The target was a YCII-related domain-containing protein from unclassified Chloroflexota.

Target sequence: MTDELPPGVAIETIFVVEATYGPDAAERRRPVRAEHLARIARLRDEGIVLEAGGYLDFSTALMLVRAPDADAALALFADDVYLRTGVWTELRARPLGRVVRG

Starting nanobody, numbered sequentially along the chain: QVQLVESGGALVQPGGSLRLSCAASGFTGPPLLYRWYRQAPGKEREWVAGMSAAGGRTSYEDSVKGRFTISRDDARNTVYLQMNSLKPEDTAVYYCNVLRREFYWGQGTQVTVSS

This is the structural model for those sequences.
Amino acid sequence: MTDELPPGVAIETIFVVEATYGPDAAERRRPVRAEHLARIARLRDEGIVLEAGGYLDFSTALMLVRAPDADAALALFADDVYLRTGVWTELRARPLGRVVRG
Amino acid sequence: QVQLVESGGALVQPGGSLRLSCAASGFTGPPLLYRWYRQAPGKEREWVAGMSAAGGRTSYEDSVKGRFTISRDDARNTVYLQMNSLKPEDTAVYYCNVLRREFYWGQGTQVTVSS
Repeated sequence: MTDELPPGVAIETIFVVEATYGPDAAERRRPVRAEHLARIARLRDEGIVLEAGGYLDFSTALMLVRAPDADAALALFADDVYLRTGVWTELRARPLGRVVRG
Repeated sequence: QVQLVESGGALVQPGGSLRLSCAASGFTGPPLLYRWYRQAPGKEREWVAGMSAAGGRTSYEDSVKGRFTISRDDARNTVYLQMNSLKPEDTAVYYCNVLRREFYWGQGTQVTVSS
């Protein structure tokens, strides 16, 4: 059984990756920020990252990514310099139904 | 039933060396990330060193660069922190931290550097 969608509308399953900033993140990211942002830019250019950003209160960063499953979405950011150096302390991925034009 | 067990913490004099070990068991697949943290009395837990599983890239907190080395032995499922030129400021409980689907923490091992 499937729900019908309006013409021109589709749902794409993607993943929201949430990363928690650690203490003093603004200062701690300084030596690695250029590397991190360059990686995000490359992933955007490849169509893997759809949107990326951090809340301005330094609580959480969000990355919307195309990935086959939650494990693959986590692996994309487990190798990020922010996670390795503790600028981010936690990482989780959740599926999201993205409304798109079909 | 994931377990991380740290060992190797001890009392040492300034200038001394220690090797910490973190034995991992119970993972259903390869870990993605290895980190060491430490917590000194009255302070927040702080990141010390990290190593990505893919590619083996390592990073260190500025105050330990050149003195501490993170490494791993995949055959023994063990992560190490070699600590050289120890200073009283390195006194803390050291925690192993590993990512596979979620983050896991060990219970910690005490390192005391007395001057």

All structures and binding effects described here were predicted by computation, and none was measured.

The first mutant carried two substitutions in the binder's CDR2, G to D at position 55 and R to K at position 57. G55 had no stable contact, while R57 formed a salt bridge with target E35 and lay against the like-charged target R84. Predicted binding was stronger, and this mutant became the incumbent. K57 kept the arginine's contacts, D55 sat near the negative target D79, and binder S52 lost its hydrogen bond to that aspartate. These contacts did not explain the gain.

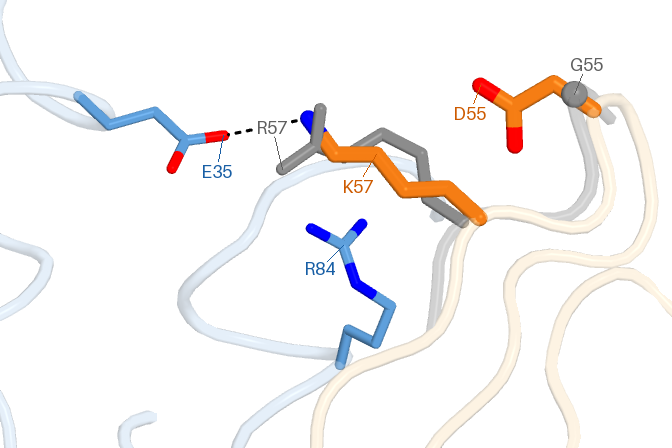
R to K at position 57 and G to D at position 55 near target E35 and R84, with old side chains gray, new ones orange and target residues blue. Throughout, dashed lines are the polar contacts of just the one model drawn; only those that persist from model to model count as bonds in the text.

Next came L to F at position 33, in CDR1, where the leucine rested against target L83 and R84. Predicted binding was far weaker, and the mutant could not be placed reliably on the target. The rigid ring may have been too bulky for a space that suited leucine.

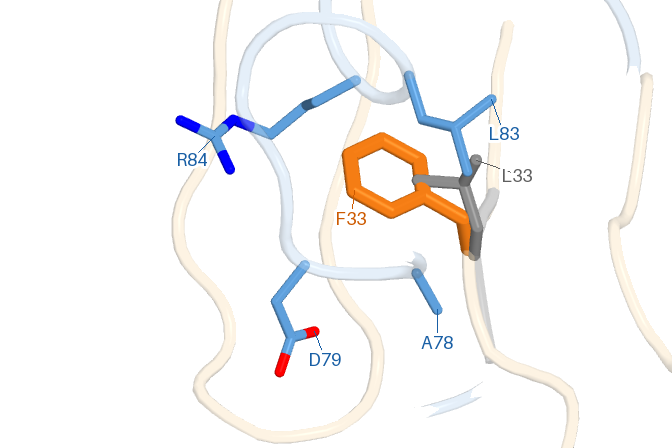
L to F at position 33, overlaid on the incumbent's pose, with target L83 and R84.

A to R at position 53 changed a CDR2 residue that had no lasting contact with the target. The result was much stronger predicted binding, and the substitution was carried forward. R53 found no steady partner either. Elsewhere, binder K57 no longer held its charge close to target R84, and binder W47 lost contact with target G86. Reduced repulsion or longer-range attraction to acidic target residues might have helped, but no direct contact accounted for the gain.

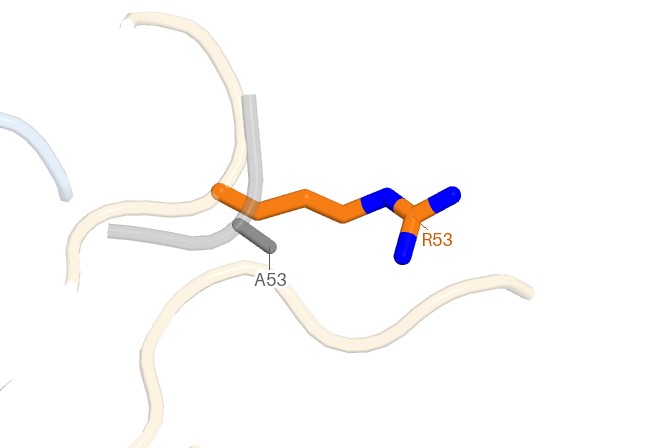
A to R at position 53, with no target residue near enough to draw.

G to W at position 50 replaced a CDR2 glycine that only grazed target R84. Predicted binding weakened sharply, and no dependable bound arrangement emerged. There was probably no room for an indole so close to the target's backbone.

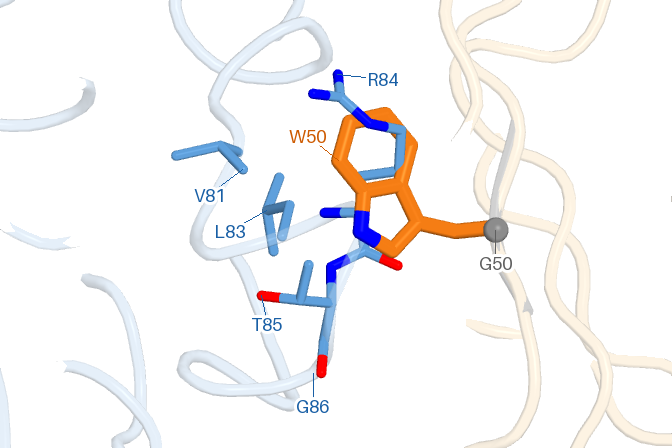
G to W at position 50, overlaid on the incumbent's pose, with target L83, R84 and T85.

Another mutant paired L to F at position 33 with D to S at position 55. L33 packed against target L83 and R84, and D55 lay near target D79. Predicted binding was weaker than the incumbent's. F33 kept the leucine's partners and S55 hydrogen-bonded to target D79, but binder R35 lost its bonds to the backbone of target L83 and W88, as did binder W47 to that of target R84. The ring may have displaced this backbone network, at a cost the serine could not repay.

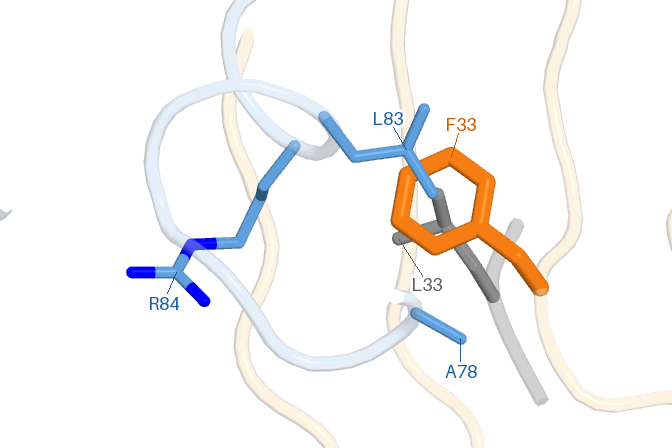
L to F at position 33, with target A78, L83 and R84.

T to E at position 58 was tried with R to Y at position 101. T58 only brushed target R84, whereas R101, in CDR3, made a salt bridge with target D71. Predicted binding was about the same, so the incumbent stayed. E58 remained peripheral, and Y101 lightly touched target D71 and L74. The salt bridge seemed dispensable, unless the substitutions offset each other.

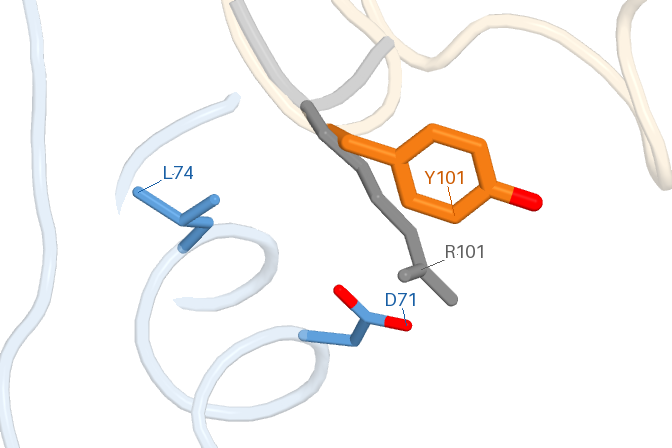
R to Y at position 101, with target D71 and L74.

The following mutant combined G to F at position 29, A to K at position 54 and R to Y at position 101. G29 had no steady partner, A54 skimmed target D79, and R101 paired with target D71. Again predicted binding was essentially unchanged, and nothing was kept. F29 and K54 engaged no more than their predecessors, while Y101 packed against target D71. Added packing of binder W47 on target G86 and binder F103 on target L91 may have balanced the lost salt bridge.

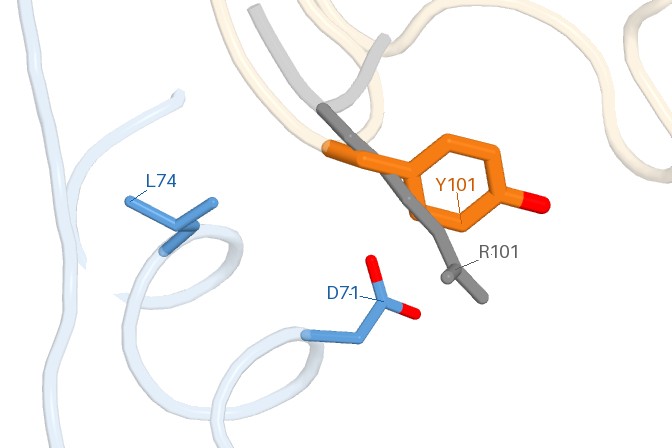
R to Y at position 101, beside target D71 and L74.

K to R at position 57 came together with R to G at position 101. In the incumbent, K57 leaned on target R84 and R101 bridged to target D71. This made predicted binding far weaker. R57 formed a salt bridge with target E35 but brought its charge near target R84, and G101 scarcely reached target D71 and L74. Repulsion, a missing side chain or a looser CDR3 could each have contributed.

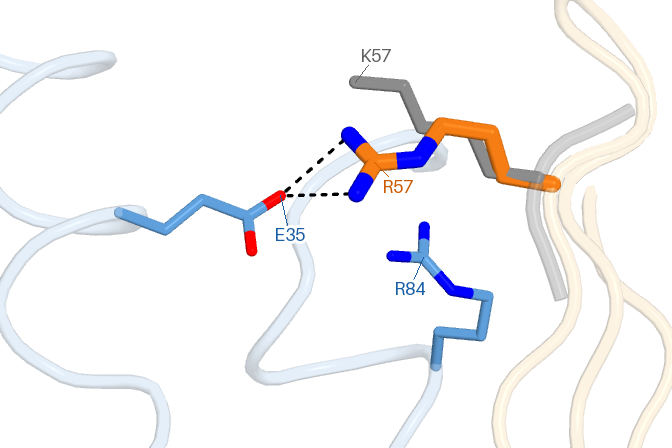
K to R at position 57, with target E35 and R84.

G to W at position 50 was then joined by S to M at position 52. G50 had minimal contact with target R84, while S52 hydrogen-bonded to it and packed against target D79. Predicted binding was much weaker, with no trustworthy placement of the binder. The tryptophan had behaved this way alone, so the methionine's effect could not be judged.

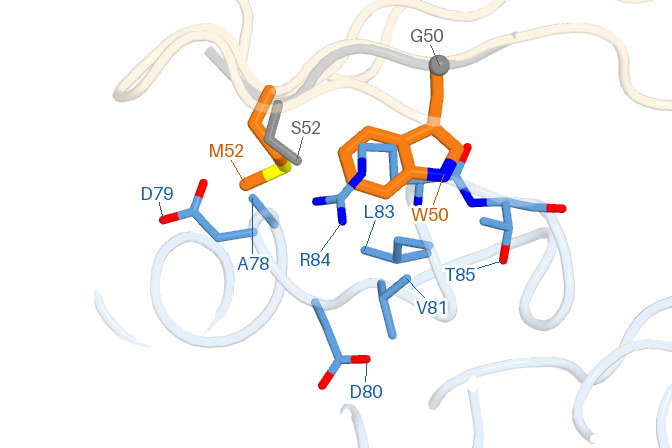
G to W at position 50 and S to M at position 52, overlaid on the incumbent's pose, with target D79 and R84.

One mutant brought together L to F at position 33, A to R at position 54 and K to R at position 57. L33 contacted target L83 and R84, A54 grazed target D79, and K57 lay against target R84. Far weaker predicted binding followed, and the complex was too uncertain to interpret. The phenylalanine was a plausible cause given its effect alone, although the arginines may have added to it.

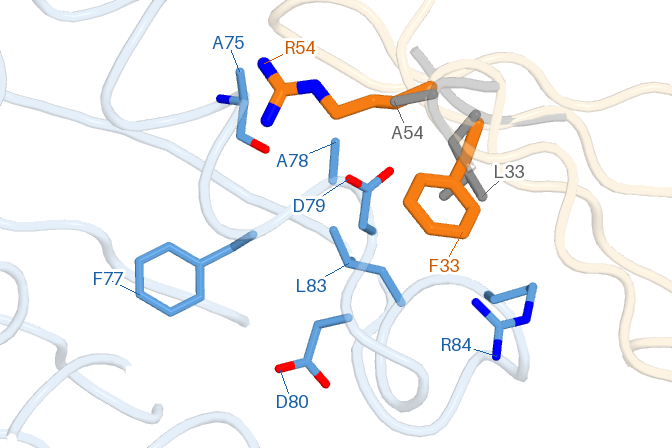
L to F at position 33 and A to R at position 54, overlaid on the incumbent's pose, with target D79, L83 and R84.

L to Y at position 33 accompanied D to S at position 55, replacing the leucine against target L83 and R84 and the aspartate near target D79. Predicted binding became much weaker, and the binder had no well-defined position. Together with the phenylalanine mutants, this suggested that position 33 accommodated aromatic rings poorly.

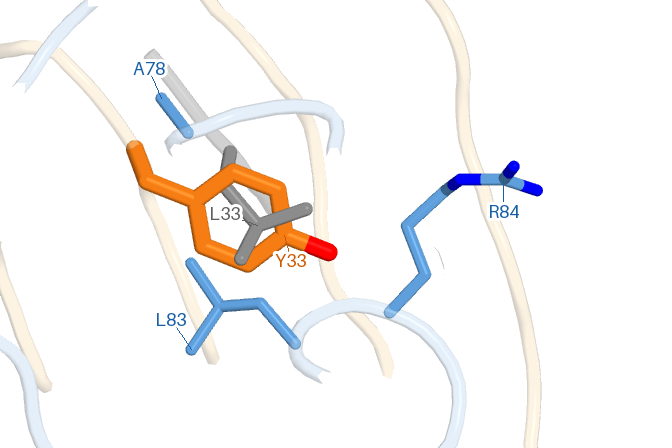
L to Y at position 33, with target A78, L83 and R84.

The next combination was A to K at position 54, R to Y at position 101 and E to K at position 102. A54 lay at the fringe of target D79, R101 bridged to target D71, and E102 had no stable contact. Predicted binding was stronger, and all three substitutions entered the incumbent. K54 and Y101 made only glancing contacts, K102 made no steady one, and binder W47 regained target G86. The first two substitutions had been neutral alongside F29, which pointed to the charge reversal at position 102 without isolating it. Longer-range attraction to the target's acidic residues was one possible reason.

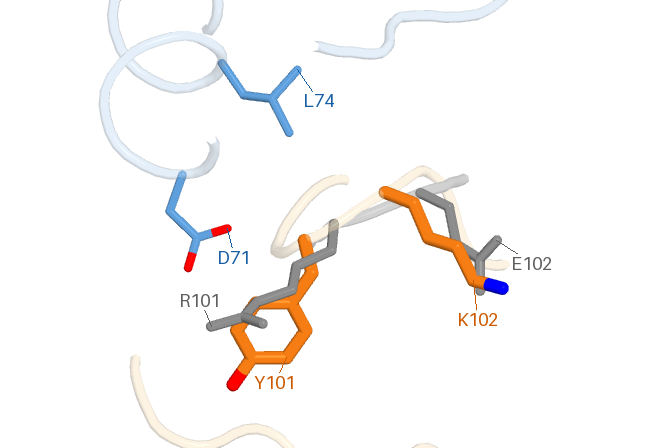
R to Y at position 101 and E to K at position 102, with target D71 and L74.

On this incumbent, K to Y at position 57 replaced the lysine lying along target R84. Predicted binding was far weaker, and no convincing complex was found. A flexible, positive side chain probably suited the space near target R84 and E35 better than a stiff, neutral ring.

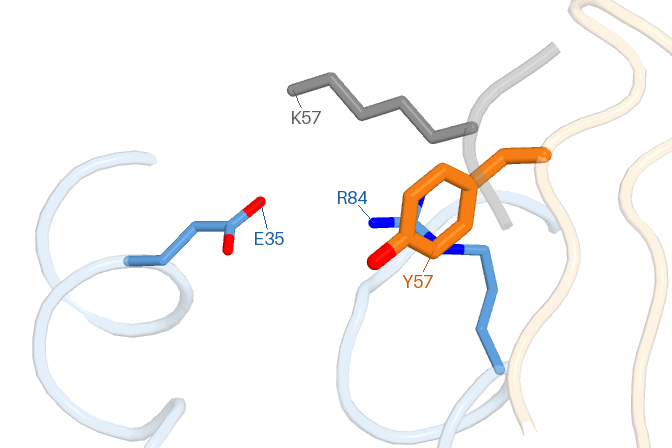
K to Y at position 57, with target E35 and R84.

L to F at position 32 altered the CDR1 leucine that covered target A75 and A78. The mutant showed weaker predicted binding and was set aside. F32 touched the same alanines, so the contacts gave no clear explanation, though leucine may have fitted this helical surface more closely.

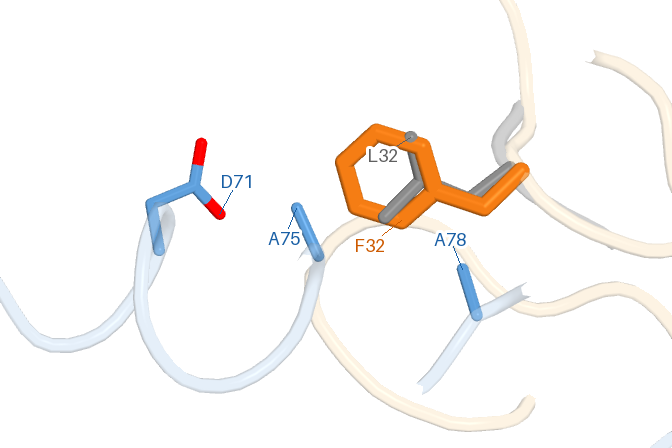
L to F at position 32, with target D71, A75 and A78.

A further mutant carried R to Q at position 35, S to R at position 52 and Y to L at position 101. R35 hydrogen-bonded to the backbone of target L83, W88 and T89, S52 engaged target D79 and R84, and Y101 brushed target D71 and L74. Predicted binding weakened greatly, leaving the new contacts unresolved. Glutamine probably could not span the same backbone sites, and R52 may have crowded or repelled target R84, but the effects were not separable.

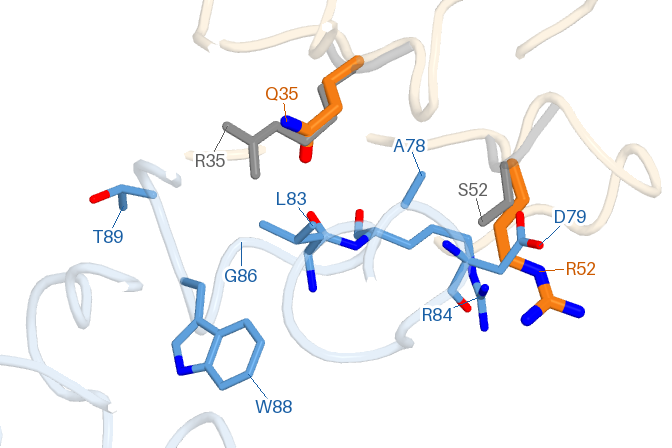
R to Q at position 35 and S to R at position 52, overlaid on the incumbent's pose, with target D79, L83, R84, W88 and T89.

R to K at position 35 was combined with S to A at position 59 and L to V at position 99. R35 held the target's backbone, S59 packed against and hydrogen-bonded to target R84, and L99 rested on target A78. Predicted binding was far weaker, without a reliable bound structure. Lysine lacks arginine's spread of hydrogen-bond donors, alanine has no hydroxyl and valine has less reach than leucine, so any of them could have mattered.

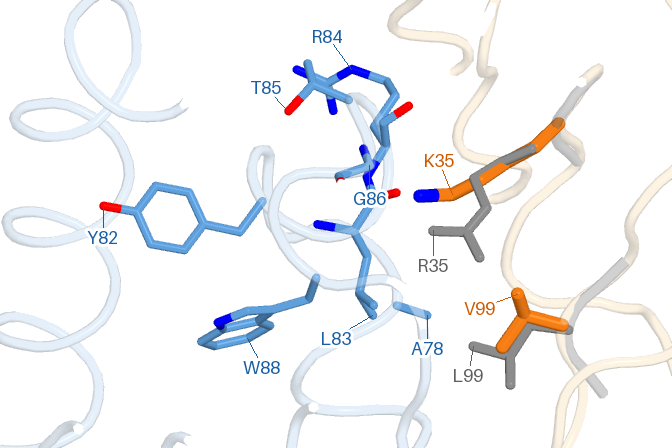
R to K at position 35 and L to V at position 99, overlaid on the incumbent's pose, with target A78, L83 and W88.

The best design overall carried R53, K54, D55, K57, Y101 and K102. Its interface was modelled with confidence, and its predicted binding was far stronger than the starting nanobody's.

Final sequence: QVQLVESGGALVQPGGSLRLSCAASGFTGPPLLYRWYRQAPGKEREWVAGMSRKDGKTSYEDSVKGRFTISRDDARNTVYLQMNSLKPEDTAVYYCNVLRYKFYWGQGTQVTVSS

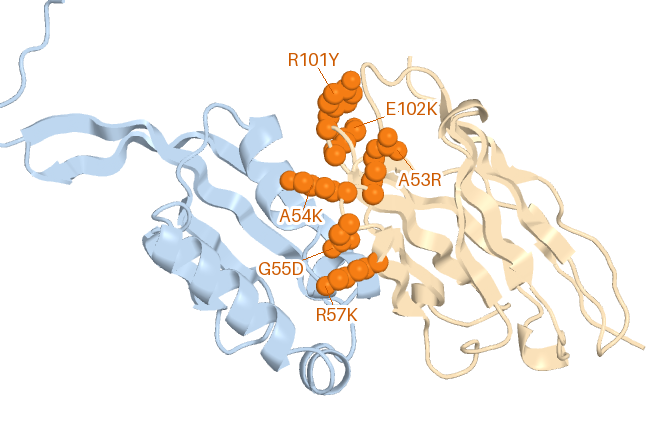
The final complex, with the target pale blue, the binder pale orange and side chains that differ from the start as orange spheres.

The predictions favored preserving the binder's core contacts. These were arginine at 35 for the backbone of target L83, W88 and T89, framework tryptophan at 47 against target R28 and R84 to G86, and small hydroxyl side chains at 52 and 59 for target R84. Binder leucines 32, 33 and 99 covered target A75, A78, L83 and R84, and binder F103 met target L83 and E90. Positions 47 and 103 were never varied, and 35, 52, 59 and 99 changed only in combinations, so their requirements were less certain.

Around that core, the predictions favored glycine at 50, lysine at 57 and added positive charge at the periphery, most clearly arginine at 53. Position 101 accepted arginine or tyrosine. They disfavored aromatic rings at 32, 33, 50 and 57, and combinations that replaced binder R35 or reduced position 101 to glycine.